# Mutating a nanobody against a putative pre-16S rRNA nuclease

The target is a putative pre-16S rRNA nuclease from Bacteroidota.

Target sequence: MAKVLALDIGGRRTGMAETDPLAMMAFPLKTVDTGSLMAVLEEYVATEGTQTIVIGKPSIATDSTEIIDLWAAKIHKRWPIIEIVFVDEDFTSKEASQMLIMGGMKKSKRKEKGTLDKVAASLILERYLAMH

Starting nanobody, numbered sequentially along the chain: QLQLVETGGGLVKPGGSLRLSCVVSGFPVIIGYWAWVRQAPGKELEWVSDISAFRGITYYADSVKGRFTISTDNAKNTLYLQMSSLKPEDTAVYYCARSLSPGGLLLDYWGQGTQVTVSS

A model of the two together, with the target as the first chain:
Amino acid sequence: MAKVLALDIGGRRTGMAETDPLAMMAFPLKTVDTGSLMAVLEEYVATEGTQTIVIGKPSIATDSTEIIDLWAAKIHKRWPIIEIVFVDEDFTSKEASQMLIMGGMKKSKRKEKGTLDKVAASLILERYLAMH
Amino acid sequence: QLQLVETGGGLVKPGGSLRLSCVVSGFPVIIGYWAWVRQAPGKELEWVSDISAFRGITYYADSVKGRFTISTDNAKNTLYLQMSSLKPEDTAVYYCARSLSPGGLLLDYWGQGTQVTVSS
Repeated sequence: MAKVLALDIGGRRTGMAETDPLAMMAFPLKTVDTGSLMAVLEEYVATEGTQTIVIGKPSIATDSTEIIDLWAAKIHKRWPIIEIVFVDEDFTSKEASQMLIMGGMKKSKRKEKGTLDKVAASLILERYLAMH
Repeated sequence: QLQLVETGGGLVKPGGSLRLSCVVSGFPVIIGYWAWVRQAPGKELEWVSDISAFRGITYYADSVKGRFTISTDNAKNTLYLQMSSLKPEDTAVYYCARSLSPGGLLLDYWGQGTQVTVSS
């Protein structure tokens, strides 16, 4: 069974999270520049043999949902055999911030570029795992 | 741009059948979950059925289980709801939508709806 990859796609940055090989738990992976996302995915998918990509979406259609849909369609065109699943991402950034505070991370560290993005991606992935 | 257009509604007698179609434009129906939901006059929105075309997995509300069948034709990028053994309580506007959660009403895009009327 392959790791499941989750994406929290933003206009500038994309948070990434992955499961263990048995798809039991979610872990933050990294945050990348969204302009580099396709190149990052080419390497990741080739290395990990990814079969499922989970993409977070707001529950209410907005301009950001169109960008997410464009990425989903691009990924599908490149890897038609990979399952793409949307999962509600409402409040994951707020929840991620609260988890880091409860874990004792300093405010300056929590505000560092990309910290919240990859933690939010792991929460998206946890929601996917709860559905399955 | 994702667009959903329902067709196939109409008037049928109790016990009759209808097939609803939902043409999905601008996004592949094989991605994600897709739903039929309905709203009867004066009632709240009711979830009817979901499908993952990729997995071939379907879910149904208890009220329609055994009578309705959700399906997709990926080549036509179209979602279907085959309805049989129709009852007056199935009278509603039926919408197709993209779902963010199977079995629920977390829907980010909707069609305009098609009227189904089941009457003697």

All structures and changes in binding described here are computed predictions, and none has been checked by measurement.

## F54K

Q: What happens when the binder's Phe54, in CDR2, becomes lysine?

A: Predicted affinity falls sharply. Phe54 rests against the target's Ile82 and Glu83, whereas the variant has no reliable binding pose. Lysine might seem a natural partner for Glu83, but the ring's packing probably matters more. The starting design remains the parent.

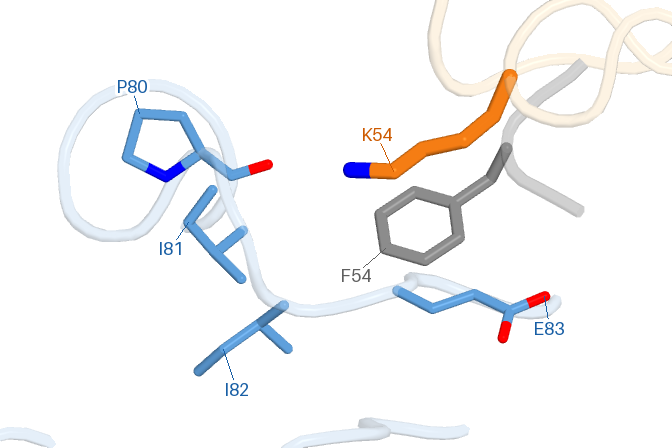
F54K, with the old side chain in gray, the new one in orange, and target residues Pro80, Ile81, Ile82 and Glu83 in blue. Here and below, any dashes link polar atoms that lie close in one sampled model; a bond that most other predictions lack is treated as absent in the text.

## F27L, I30H and I31Y

Q: How does the binder respond to F27L, I30H and I31Y together in CDR1?

A: The modelled interface deteriorates badly, so the parent stays. The binder's Phe27 normally meets target Asp69 and Phe86, its Ile30 meets His76, and its Ile31 lies against Ala72, His76 and Ile84. The variant cannot be placed with confidence. Reshaping this hydrophobic cluster probably spoils the fit, though no single mutation can be blamed.

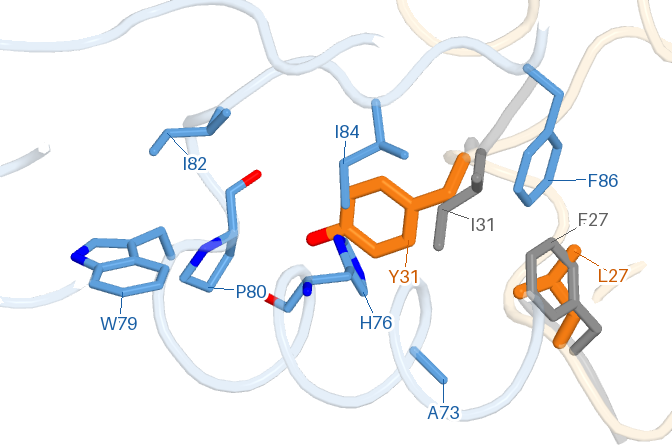
I31Y and F27L laid onto the parent's pose, with target residues including Ala73, His76, Ile84 and Phe86.

## G32E

Q: What follows from G32E, which puts an acidic side chain on a CDR1 glycine?

A: It is expected to reduce affinity greatly and is dropped. The binder's Gly32 has no consistent target contact, yet glutamate leaves no dependable pose. The loop may need glycine's small size or backbone freedom to approach the target.

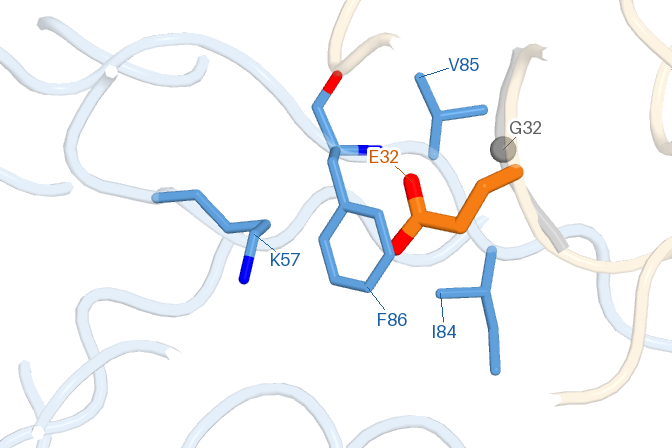
G32E laid onto the parent's pose, beside target Lys57, Ile84, Val85 and Phe86.

## G103R

Q: And what of a glycine in CDR3, changed to arginine by G103R?

A: Predicted affinity rises, and this variant becomes the parent. Gly103 makes no lasting contact, and Arg103 only grazes target Met131. Elsewhere, the binder's Gln1, Arg98 and Leu100 gain packing against target Glu66, Lys57 and Phe86, respectively, while binder Pro28 leaves target His76. The benefit may come from a small resettling of the binder.

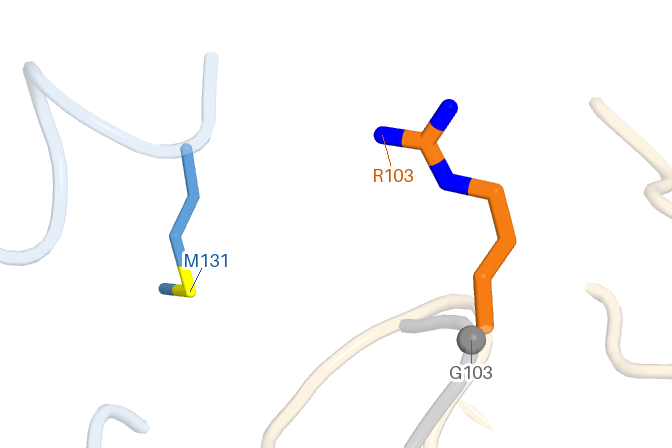
G103R with the target's Met131.

## P102I

Q: Next door in CDR3, what does exchanging Pro102 for isoleucine do?

A: The modelled interface improves, and P102I is carried forward. Proline just brushes target Met131, while isoleucine packs against Met131 and His132. Binder Leu100 gains a backbone hydrogen bond with target Asp88, and binder Ile31 and Tyr33 pack against target Ala72 and Val85. Some contacts of the binder's Gln1, Arg55 and Leu106 are lost. A larger hydrophobic group and a freer backbone plausibly outweigh those losses.

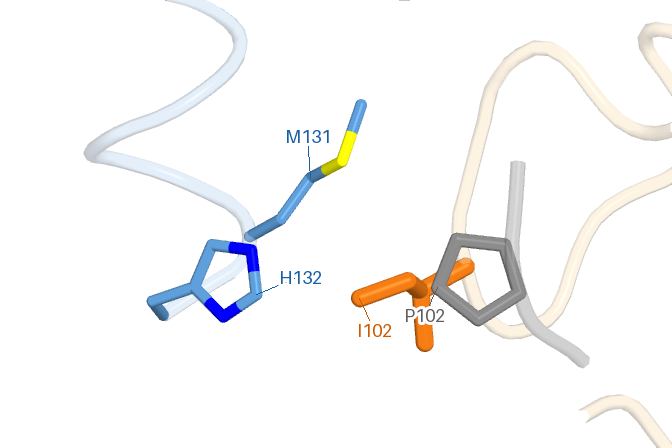
P102I with the target's Met131 and His132.

## S101G, G104T and L107S

Q: What is the combined effect of S101G, G104T and L107S in CDR3?

A: The predicted effect is positive, and all three pass into the parent. Locally, little changes. Gly101 skims target Phe86 as well as the Met131 that serine brushed, position 104 still has no steady partner, and Ser107 grazes target Ser59 as leucine did. The binder's Asp108 now lies against target Lys57, though also near the like-charged Asp69. This variant alone cannot tell us which mutation helps.

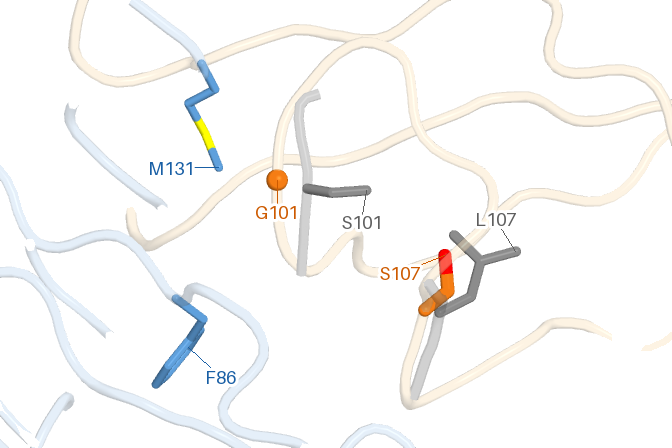
S101G and L107S, with the target's Phe86 and Met131.

## I30S, I102P and L106D

Q: Suppose I30S in CDR1 accompanies I102P and L106D in CDR3. What then?

A: Predicted affinity falls steeply, and the parent is retained. Ser30 keeps little of isoleucine's contact with target His76. Pro102 still meets target Met131 and adds His132, while Asp106 brings a negative charge against target Asp88, where leucine was neutral. Binder Leu100 loses its backbone bond to Asp88, and binder Ile31 leaves target Ala72. Lost packing and repulsion could both contribute.

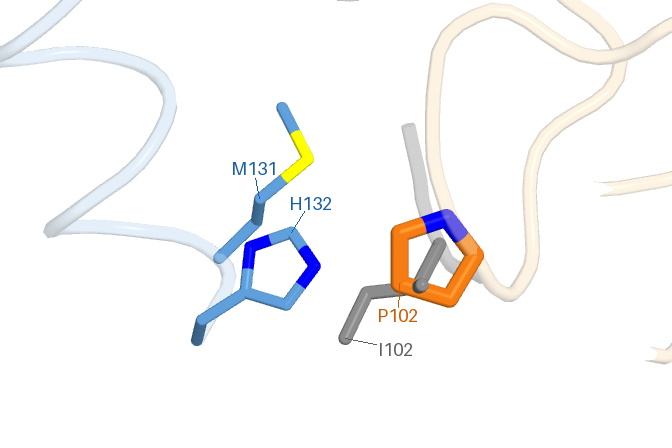
I102P in the combined variant, with target Met131 and His132.

## I102P

Q: What does I102P do by itself?

A: It is expected to reduce affinity, though less than the combination does, so Ile102 stays. Either residue lies against target Met131, but with proline the binder's Ile31 again loses target Ala72. This suggests that position 102 influences how CDR1 sits, and that I30S, L106D or both add to the damage in the combination.

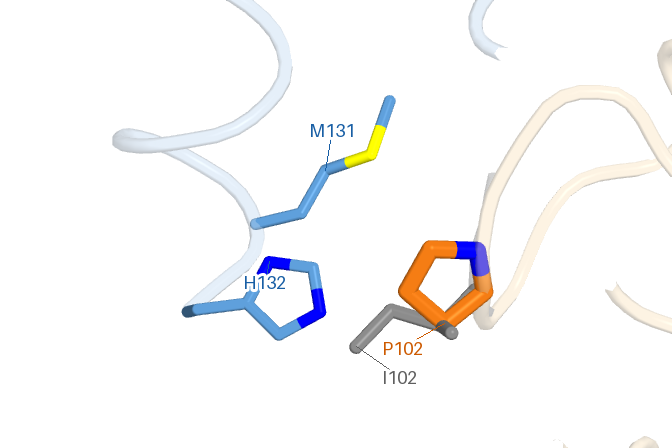
I102P alone, with target Met131 and His132.

## I31L

Q: What happens if Ile31 in CDR1 becomes its isomer, leucine?

A: The predicted effect is strongly negative, and isoleucine is kept. Ile31 nestles among target Ala72, His76, Ile84 and Phe86. Leucine gives up Ala72 and Phe86 and reaches Glu83. Binder Phe27 also loses target Asp69 and Ala72, and binder Ile30 loses His76, which new contacts from the binder's Pro28 and Tyr33 do not offset. Moving the branch point apparently unseats the loop, so hydrophobicity alone seems insufficient.

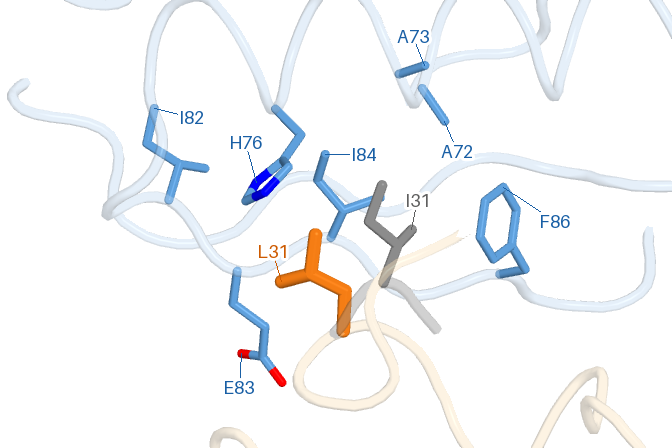
I31L among target residues including Ala72, His76, Glu83, Ile84 and Phe86.

## L100H

Q: How does histidine fare in place of CDR3's Leu100?

A: The modelled interface deteriorates markedly, and the parent stands. Leucine lies against target Lys57, Ser59 and Asp88 and forms a backbone hydrogen bond with Asp88. Histidine touches target Lys57, Phe86, Val87 and Asp88 but lacks that bond. Its flat, more polar ring may pull the backbone out of position.

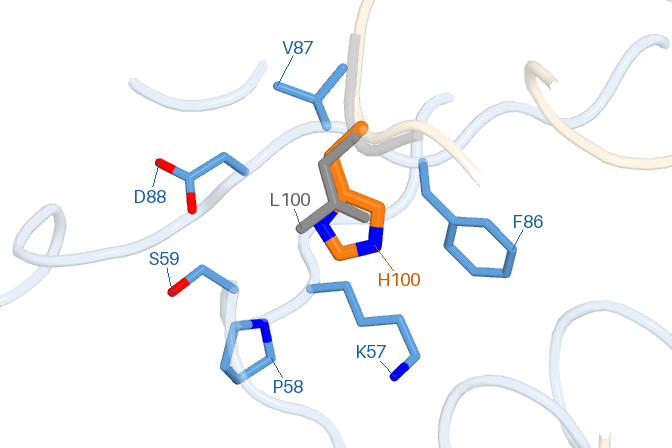
L100H with target Lys57, Pro58, Ser59, Phe86, Val87 and Asp88.

## G101E

Q: What comes of placing glutamate in CDR3 through G101E?

A: Predicted affinity falls a long way, so the mutation is discarded. Gly101 lightly touches target Phe86 and Met131, and the variant finds no convincing pose. Glutamate may crowd this spot, and its charge may be unwelcome near the target's Asp88.

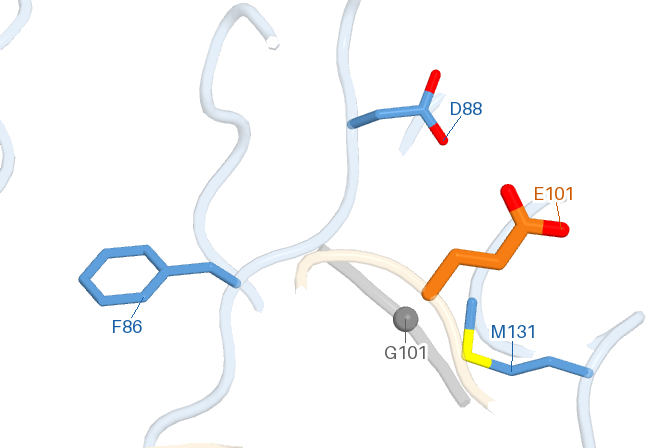
G101E laid onto the parent's pose, with target Phe86, Asp88 and Met131.

## G32M

Q: Back in CDR1, what if Gly32 becomes an uncharged methionine?

A: A large loss of affinity is predicted, and glycine stays. In the current parent, Gly32 makes a backbone hydrogen bond with target Ile84, in a strand. With methionine, no trustworthy pose emerges. Since glutamate has a similar effect, the likely problem is bulk or backbone shape more than charge.

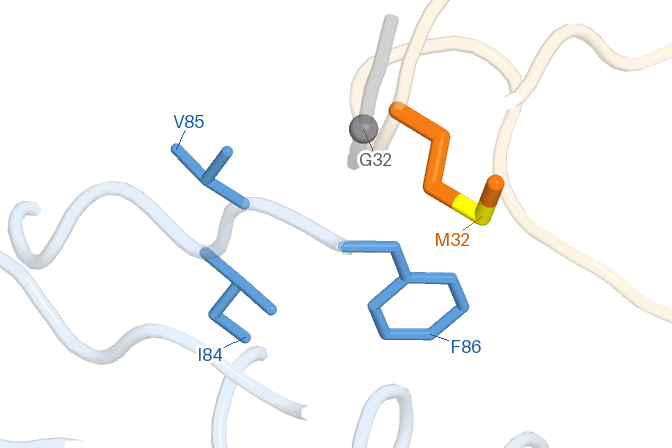
G32M beside the target's Ile84, Val85 and Phe86.

## G101S

Q: What happens when G101S restores the original serine in CDR3?

A: Predicted affinity is essentially unchanged, and the parent keeps Gly101. Serine brushes target Met131 but no longer Phe86, while binder Tyr33 and Leu100 gain packing against those two residues, respectively. S101G therefore seems unlikely to explain the gain it shared with G104T and L107S.

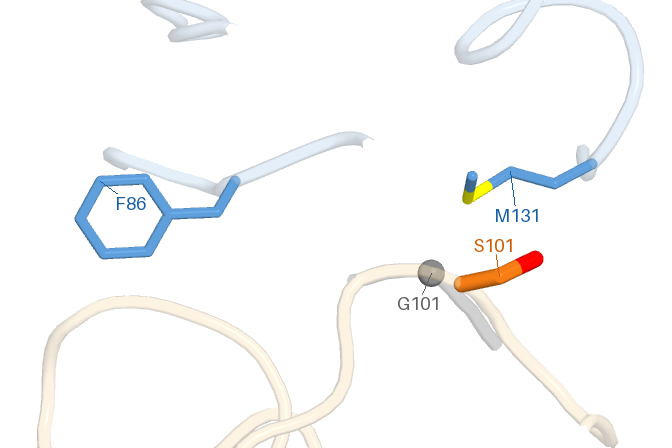
G101S with target Phe86 and Met131.

## G101L

Q: How about leucine at that position, in G101L?

A: The predicted effect is negative, and the variant is set aside. Leucine makes fuller contact with target Met131 than glycine does, but binder Ile31 loses target Ala72, and binder Asp108 loses its contacts with target Lys57 and Asp69. Taken with serine and glutamate, this suggests that a small residue here lets both loops settle.

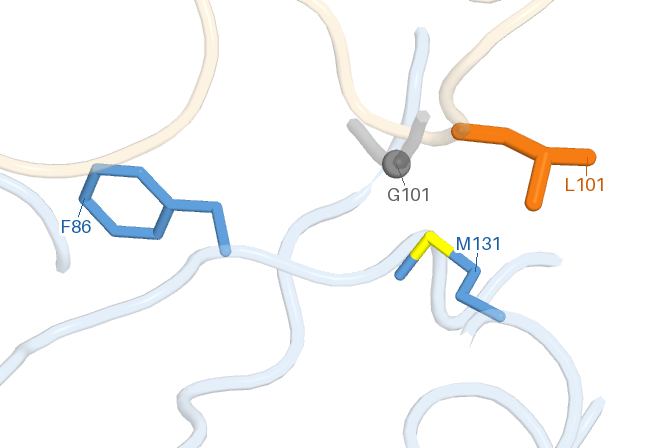
G101L with target Phe86 and Met131.

## T104G

Q: What is the result of returning CDR3's Thr104 to glycine?

A: Predicted affinity falls, so threonine remains. Neither residue holds a steady target contact, and binder Leu106 even gains packing against target Ser59, so the contacts do not explain the result. Threonine may restrain the loop. The reversal does suggest that G104T contributed to the earlier gain.

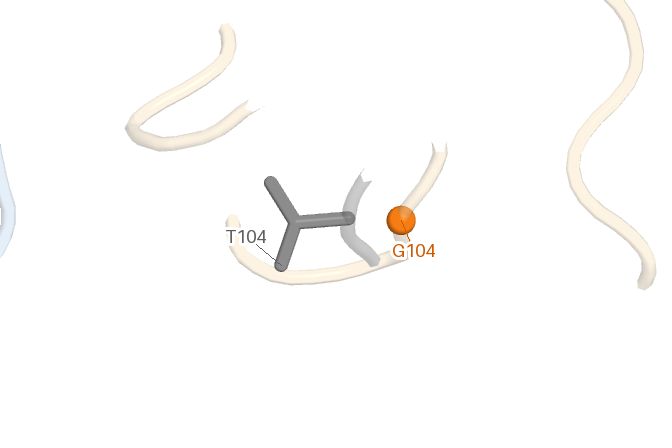
T104G, with no target residue close enough to be drawn.

## L106K

Q: What does a positive charge do in CDR3 when Leu106 becomes lysine?

A: The predicted effect is about neutral, and leucine is retained. Both residues lie against target Asp88, and lysine adds salt bridges to target Asp88 and Asp90. Such pairs may only repay the cost of shedding water and immobilizing a flexible side chain.

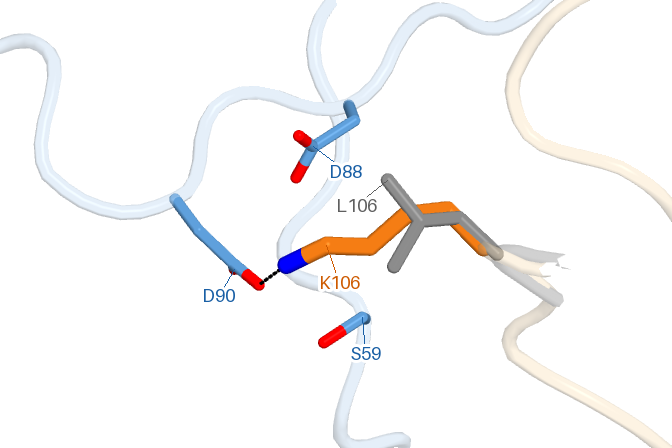
L106K with target Ser59, Asp88 and Asp90.

## S107G

Q: What follows when S107G removes a small side chain from CDR3?

A: Predicted affinity holds roughly level, and the parent keeps serine. Both residues make only glancing contact with target Ser59, so the hydroxyl appears to contribute little.

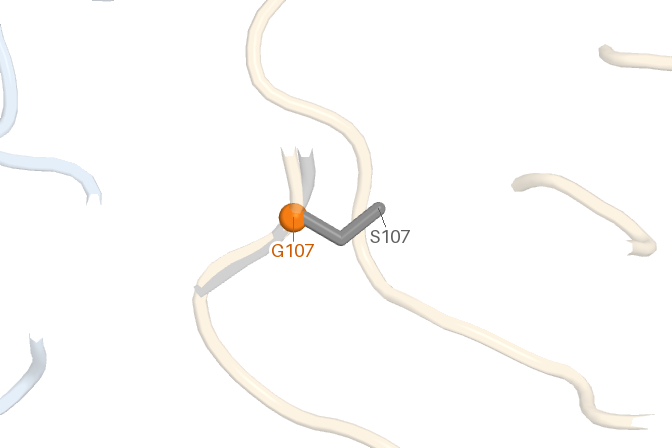
S107G, with no target residue near enough to be shown.

## I31K

Q: How does the binder respond to lysine in place of Ile31 in CDR1?

A: I31K is expected to reduce affinity severely and is not adopted. Isoleucine's contacts with target Ala72, His76, Ile84 and Phe86 disappear, and the binder takes a different pose in which Lys31 merely brushes target Thr62. Burying a charge in the original, largely hydrophobic site is probably too costly.

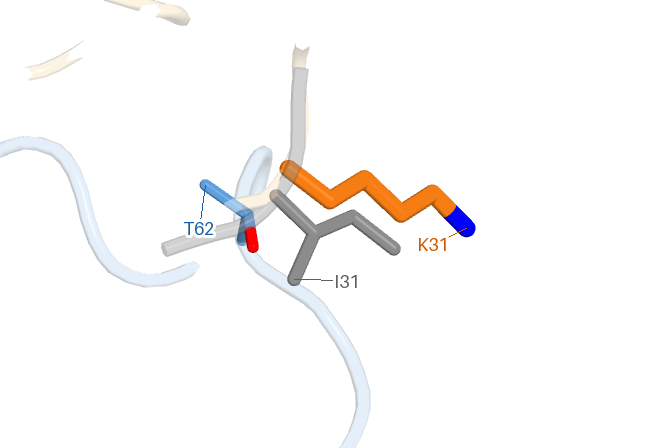
I31K with target Thr62, the parent laid onto the variant's pose.

## What the target wants from a binder

The best design carries S101G, P102I, G103R, G104T and L107S, all in CDR3. Its predicted affinity is far above that of the starting nanobody, and its interface is modelled with confidence.

Final sequence: QLQLVETGGGLVKPGGSLRLSCVVSGFPVIIGYWAWVRQAPGKELEWVSDISAFRGITYYADSVKGRFTISTDNAKNTLYLQMSSLKPEDTAVYYCARSLGIRTLLSDYWGQGTQVTVSS

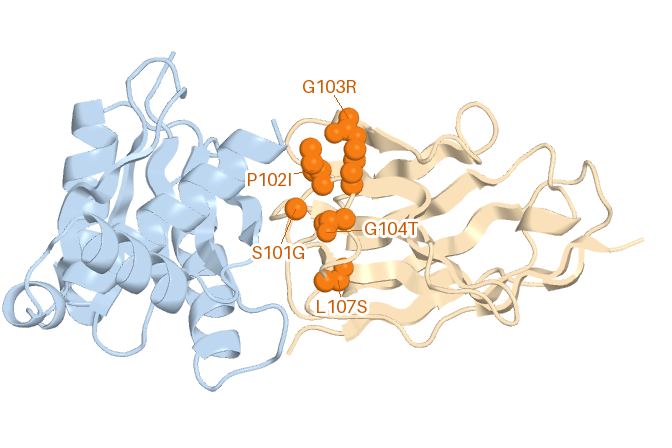
The final complex, with the target in pale blue, the binder in pale orange and the side chains that differ from the start as orange spheres.

In CDR1, the predictions favor a closely fitted hydrophobic cluster of Phe27, Ile30 and especially Ile31, covering the target's helix at Ala72 and His76 and its strand at Ile84 and Phe86. They also favor glycine at binder position 32, whose backbone bonds to that strand. In CDR2, Phe54 supplies aromatic packing around target Ile82, while the binder's Ser52 and Arg55 make polar contacts with target Glu83.

In CDR3, the predictions favor Leu100 with its backbone bond to target Asp88, glycine or serine at 101, and isoleucine at 102 against target Met131. Arg103 and Thr104 are preferred to glycine despite little or no direct contact. The binder's Arg98 and Asp108 form salt bridges with target Asp69 and Lys57, respectively, though no variant tests them. Position 106 accepts leucine or lysine, and 107 serine or glycine.

The predictions argue against long side chains at binder positions 32 and 101, lysine at 31 or 54, leucine at 31, histidine at 100 and proline at 102. Overall, they favor preserving hydrophobic fit and backbone pairing over adding charge pairs.